Side-chain changes in an antibody Fv directed at a hemerythrin-like protein

The binder, an antibody Fv, covered a helical surface of a hemerythrin-like domain-containing protein from Hyphomonadaceae. One stretch of this surface was rich in acidic residues, while another mixed basic and hydrophobic side chains. All structures described here, and all gains, losses and neutral effects, were estimated by computation rather than measured.

Target sequence: MIALLETLELEHVAILNTLKAARMAGVHTEAGRELLVNARALIMEHLRKEDEFVYTRMHDDPEAGAVSDQFCDEMRGLAPVLNTFFDKYETSEHASEFSGELGRLLGILQKRITREEFLLYPTVRKAQTAA

Starting design: VH: EVQLQQSGPELVQPGASVKISCKTSGYTFTSLWIHWVKQSHGKSLEWIGGINPERDSASYKQSFKDKATLTVDKSSSTAYMELNSLTSEDSAVYYCATNGLQYWGQGTLVTVSA VL: DILLTQSPAILSVSPGERVSFSCRASQSVFESIHWFQQRINGSPRLLIEYADILQSGIPSRFSGSGSGTDFTLTINSVESEDIADYYCQQQLKYPYTFGSGTKLEIK

The predicted pose of the binder on its target:
Amino acid sequence: MIALLETLELEHVAILNTLKAARMAGVHTEAGRELLVNARALIMEHLRKEDEFVYTRMHDDPEAGAVSDQFCDEMRGLAPVLNTFFDKYETSEHASEFSGELGRLLGILQKRITREEFLLYPTVRKAQTAA
Amino acid sequence: EVQLQQSGPELVQPGASVKISCKTSGYTFTSLWIHWVKQSHGKSLEWIGGINPERDSASYKQSFKDKATLTVDKSSSTAYMELNSLTSEDSAVYYCATNGLQYWGQGTLVTVSA
Amino acid sequence: DILLTQSPAILSVSPGERVSFSCRASQSVFESIHWFQQRINGSPRLLIEYADILQSGIPSRFSGSGSGTDFTLTINSVESEDIADYYCQQQLKYPYTFGSGTKLEIK
């Protein structure tokens, strides 16, 4: 669990940096579209690991379960939004809208990541050491 | 589109129970939590609890743990809230909501008459 | 539980005026404050998520700001359709909590 949380924190940095690089390159470029595809892969695997190895395992924990369930609820709502965004922008067809819509998505992701690192992950670490 | 359709108004006597339904459509029922919110006349909104339909597991505000029971029926994509041992203080509009609190039902008025 | 204090209880303004709604949390909620509008006989409607992210389909005259404990919802030019109750809500941790609301009236 502790090593997993460290991996998840490193993935947060990689996800944000890859999305920011895609925003700078733009989807009018092949490099920008490739960065976006890479960011999608990173995000979807990151969410899968959280669901299977954090939320599922913490659900029955008397202290961490409620916090973990709340984050699970929020992250499950995010998955369709992300898929719709990536489906729309992995081409050059909508290039003029891309930077603005990604900026909005980055705002959402950054705020959720902050809560994961300052609330969820410390709570999960505490539950692991208290057991 | 995501829609939440609640059951109609309830007029009940003190001490009775009531079960409010929240039928969902426009998304995969098990993918999102269902939350319940109470609004008494002239008062603010109060979160009652939420249920994970995939696990059939609920979290409650402490003051509602002995008052409310949250359940789901996956086959009908419907969430339920049962309120027991009703008193006049339970008279309110009750809402279901999903995707956090983004999508809301129309509300169900519960009136507990003497 | 995280207490949210909204002020003032009532705002009375003329059409076209700029209006601001205040919400203060009893502890840091980072940016996990959401703003709702509730018109008479209506369900709550999400306007702003995470302090400053405008919901799709909400007019651009609405904006939000703040982090930590102090948050503001702003309407830069009030219209008659904006008559409603406005609530802040924290989604940092269970139990979710709401402010007591601010009623917007048009003179």

Residues are numbered sequentially along each chain. Initially, the heavy chain lay mainly against target Asp69 to Gly77, and the light chain against target Gln70, Glu74 and Arg104 to Leu119. Each mutant was made from, and compared with, the best design so far.

1. Light-chain E31Y lowered the predicted affinity and was discarded. In CDR-L1, Glu31 had rested against target Lys111. The tyrosine could not be placed reliably, but removing a negative charge beside the lysine may have been the cost.

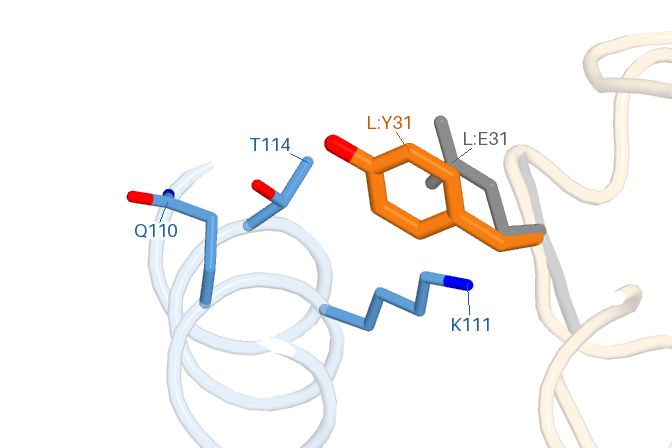
Light-chain E31Y laid onto the earlier pose, with the old side chain gray, the new one orange, and target Gln110, Lys111 and Thr114 blue. The close-ups each come from a single predicted structure, whose polar contacts are dashed; only those that persist from model to model count as bonds in the text.

2. Heavy-chain S57A was predicted to be tolerated, without benefit, so serine stayed. This CDR-H2 residue had only grazed target His59, which suggested that its hydroxyl contributed little, although the alanine's placement was uncertain.

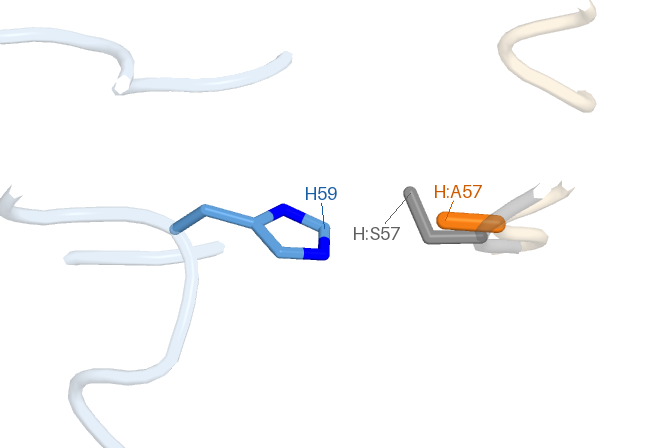
Heavy-chain S57A beside target His59.

3. Light-chain D52G was expected to hurt and was not kept. Asp52, in CDR-L2, had formed a salt bridge with target Lys111. The mutant's contacts were uncertain, but glycine cannot supply that charge pair and may also have loosened the loop.

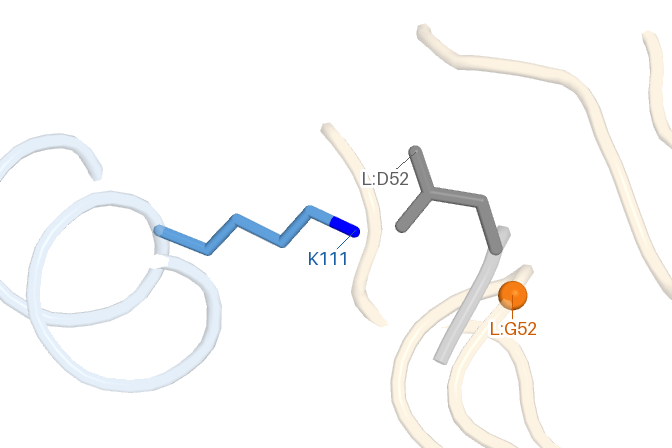
Light-chain D52G beside target Lys111.

4. With heavy-chain F29Y, predicted affinity was much higher, and the change was carried forward. Phe29, in CDR-H1, had made no consistent contact with the target, whereas tyrosine packed against target Pro80. Heavy-chain Tyr27 also reached Pro80, and light-chain Tyr96 gained a hydrogen bond to target Asp73. Proline offers a good surface for aromatic rings, and the added hydroxyl may have favored a more exposed ring position facing it.

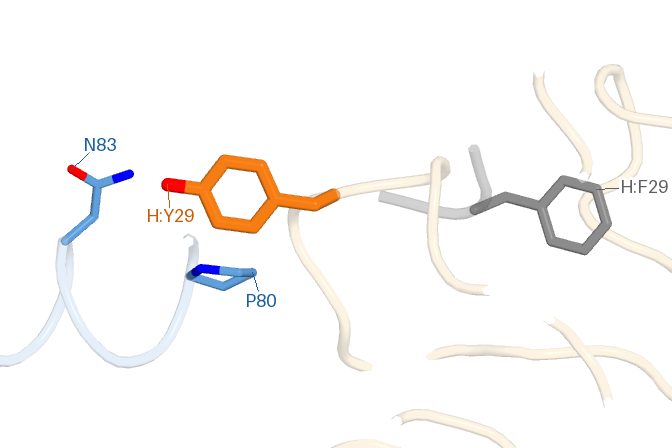
Heavy-chain F29Y near target Pro80 and Asn83, with the old binder laid onto the new pose.

5. Heavy-chain G100Q improved the modelled interface and was retained. Glycine at this CDR-H3 position had scarcely reached target Asp73, while glutamine lay against target Glu74. Neighboring heavy-chain Asn99 gained hydrogen bonds to the side chain and backbone of Asp73. A neutral, polar side chain plausibly filled space beside the acidic patch and helped to position the loop.

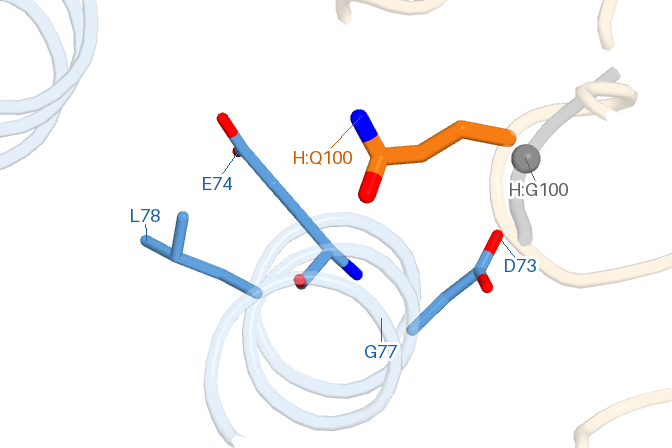
Heavy-chain G100Q with target Asp73, Glu74, Gly77 and Leu78.

6. Light-chain L92W was predicted to be severely damaging and was rejected. Like leucine, tryptophan at this CDR-L3 position packed against target Arg115 and Leu119, and it added backbone hydrogen bonds to target Gln70 and Arg115. However, light-chain Phe30 lost its contacts with Arg115 and Leu119, and light-chain Ser32 its hydrogen bond to Arg115. The bulky ring seemed to have crowded out its neighbors.

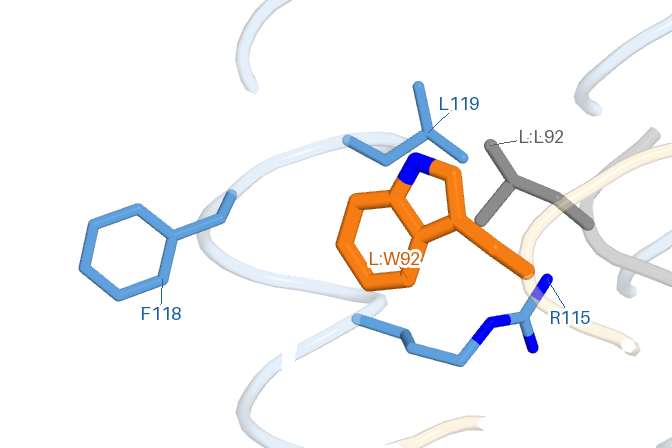
Light-chain L92W with target Arg115, Phe118 and Leu119.

7. Light-chain L92Y was predicted to destabilize the complex greatly, so leucine remained. Tyrosine made the same backbone hydrogen bonds as tryptophan and touched target Leu119, but no longer packed against target Arg115. Light-chain Phe30 again parted from both residues, and light-chain Tyr50 lost its packing with target Glu74. Crowding was once more a plausible cause.

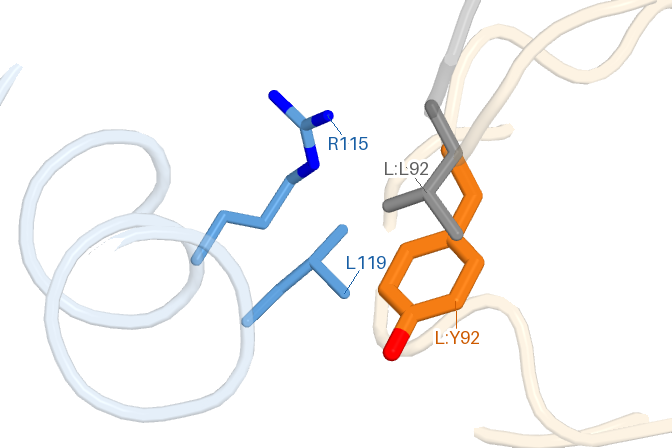
Light-chain L92Y with target Arg115 and Leu119.

8. Heavy-chain W33F was predicted to be advantageous, and this mutant became the best design so far. Both rings at this CDR-H1 position lay against target Cys72, Asp73 and Arg76, so the contacts did not explain the gain. The smaller ring may simply have fitted more easily.

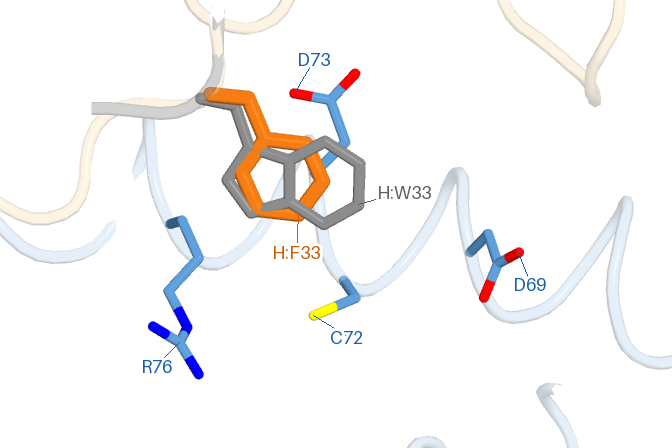
Heavy-chain W33F with target Asp69, Cys72, Asp73 and Arg76.

9. With light-chain Q91N, the modelled interface deteriorated, and glutamine was kept. The backbone hydrogen bond from this CDR-L3 position to target Gln70 persisted, leaving no lost contact to account for the result. Possibly the shorter amide supported the loop less well.

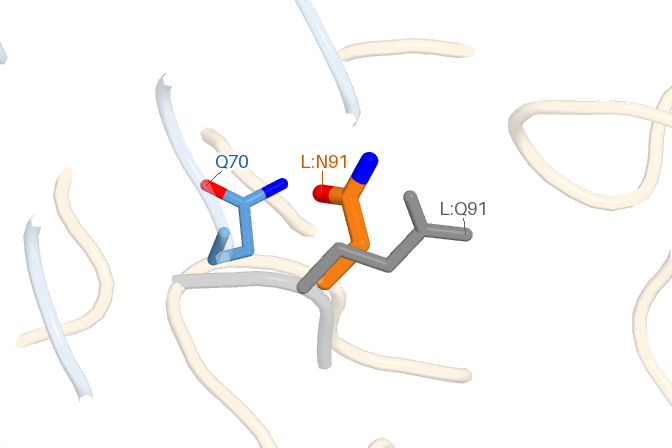
Light-chain Q91N beside target Gln70.

10. Light-chain L54Q left predicted affinity about the same and was not adopted. Both residues hydrogen-bonded to target Arg104 through the CDR-L2 backbone, an interaction that probably depended little on the side chain.

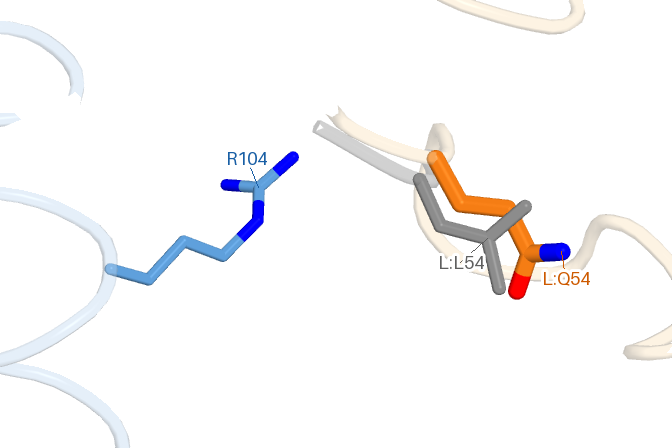
Light-chain L54Q beside target Arg104.

11. Light-chain Q55R was expected neither to help nor to hurt, and was set aside. Gln55, in CDR-L2, had only brushed target Arg104, and arginine found no lasting partner on the target. The position appeared too peripheral for the added charge to matter.

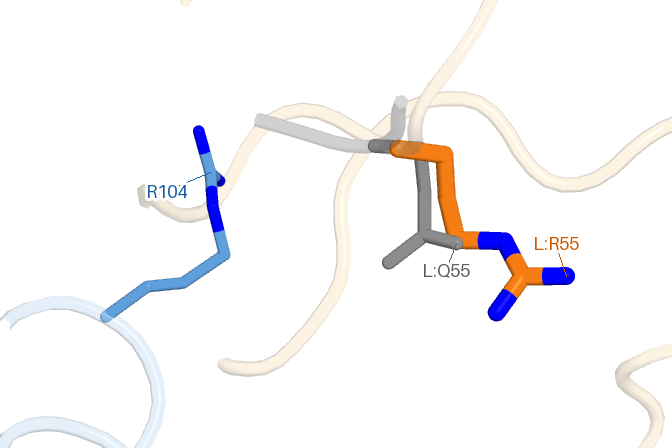
Light-chain Q55R beside target Arg104.

12. Heavy-chain R55H was predicted to be neutral, and arginine stayed. In CDR-H2, Arg55 had formed a salt bridge with target Asp51 and a hydrogen bond to target Thr56, but sat near the positive charge of target Arg76. Histidine made only glancing contact with these residues, so lost attraction and relieved repulsion may have cancelled.

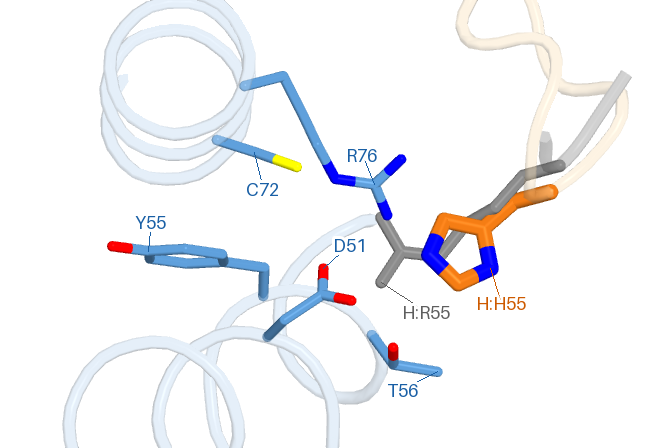
Heavy-chain R55H with target Asp51, Tyr55, Thr56, Cys72 and Arg76.

13. For light-chain L92F, predicted affinity was lower, and the change was dropped. Phenylalanine preserved the packing against target Arg115 and Leu119 and added backbone hydrogen bonds to target Gln70 and Arg115. Across the interface, heavy-chain Arg55 lost its bonds to target Asp51 and Thr56, along with its proximity to target Arg76. The ring may have shifted how the whole Fv sat.

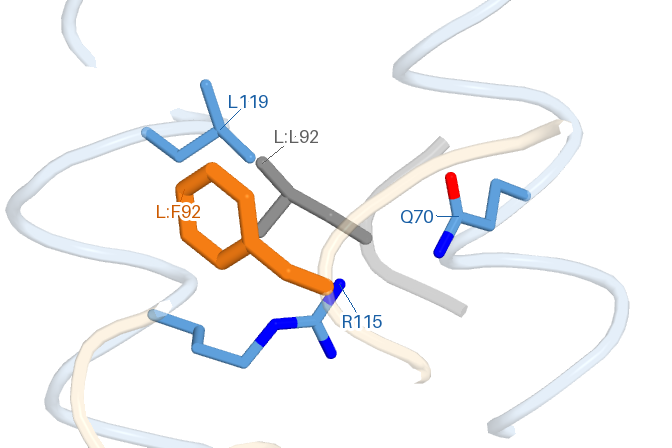
Light-chain L92F with target Gln70, Arg115 and Leu119.

14. Heavy-chain Y29F, a return to the starting residue, made the modelled interface deteriorate sharply, so tyrosine was retained. Tyr29 had by then packed against target Pro80 and Asn83, whereas phenylalanine held neither. Light-chain contacts with target Val67, Gln70 and Phe118 were also lost. Because the residues differ only by a hydroxyl, this supported the inference that the group helped to seat the binder.

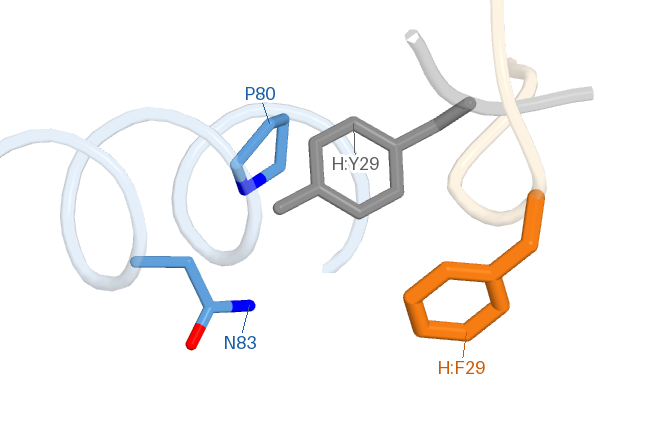
Heavy-chain Y29F with target Pro80 and Asn83.

15. Heavy-chain N99K was predicted to destabilize the complex and was discarded. Asn99, in CDR-H3, had hydrogen-bonded to the side chain and backbone of target Asp73 and packed against target Arg76 and Gly77. Lysine kept only the Gly77 contact. Although CDR-H1 gained contacts, heavy-chain Arg55 lost its salt bridge to target Asp51. A short amide apparently suited this site better than a long, positive side chain near Arg76.

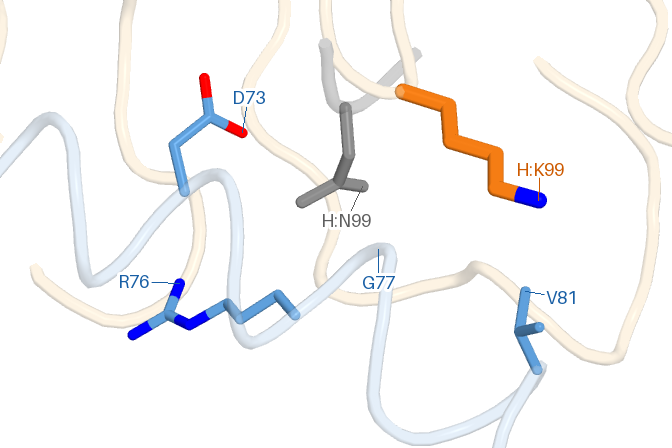
Heavy-chain N99K with target Asp73, Arg76, Gly77 and Val81.

16. Light-chain K93R left the modelled interface about as favorable as before and was not carried forward. Either residue at this CDR-L3 position rested against target Val67, probably through the aliphatic stem that both possess.

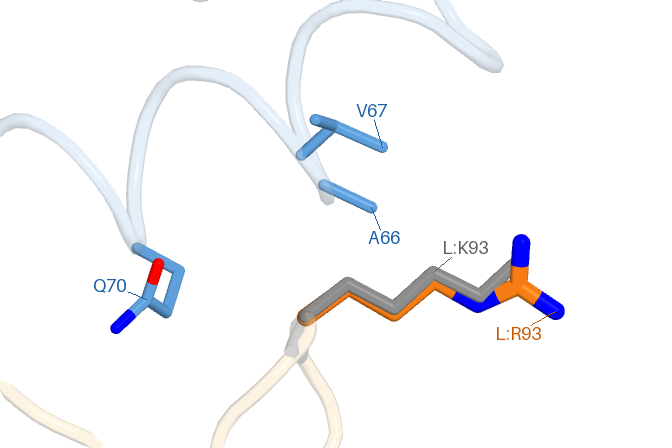
Light-chain K93R with target Ala66, Val67 and Gln70.

The best design overall carried heavy-chain F29Y+W33F+G100Q with an unchanged light chain. Its predicted affinity was much higher than that of the starting design, although confidence in the modelled interface was only moderate.

Final design: VH: EVQLQQSGPELVQPGASVKISCKTSGYTYTSLFIHWVKQSHGKSLEWIGGINPERDSASYKQSFKDKATLTVDKSSSTAYMELNSLTSEDSAVYYCATNQLQYWGQGTLVTVSA VL: DILLTQSPAILSVSPGERVSFSCRASQSVFESIHWFQQRINGSPRLLIEYADILQSGIPSRFSGSGSGTDFTLTINSVESEDIADYYCQQQLKYPYTFGSGTKLEIK

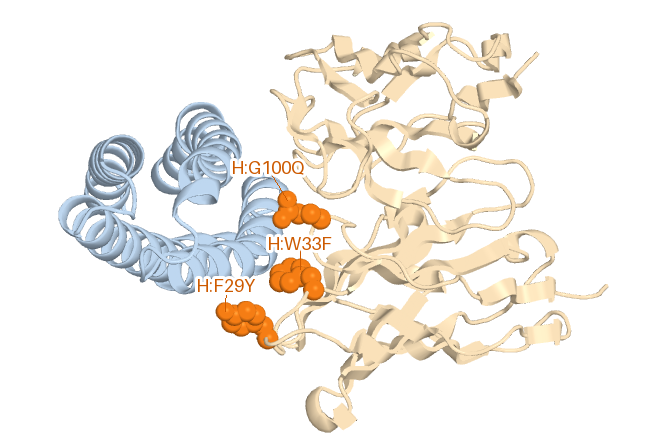
The final complex, with the target pale blue, the binder pale orange, and the side chains of heavy-chain F29Y+W33F+G100Q as orange spheres.

On the heavy chain, the predictions favored tyrosine at position 29, facing target Pro80 and Asn83, and phenylalanine over tryptophan at position 33. Target Asp73 and Glu74 were well served by polar, largely uncharged partners: heavy-chain His35, Asn99 and Gln100, and light-chain Tyr50, Tyr94 and Tyr96, although only positions 99 and 100 were varied. On the light chain, the predictions favored acidic residues at 31 and 52 beside target Lys111, glutamine at 91, and leucine at 92, which shared target Arg115 and Leu119 with light-chain Phe30.

The changes to avoid, according to the same predictions, were chiefly loss of the heavy-chain Tyr29 hydroxyl and an aromatic ring at light-chain 92, even where the ring brought new hydrogen bonds. Lysine at heavy-chain 99, a shorter amide at light-chain 91 and removal of either acid near target Lys111 were also disfavored. Heavy-chain positions 55 and 57 and light-chain positions 54, 55 and 93 accepted the changes tried, with no predicted gain.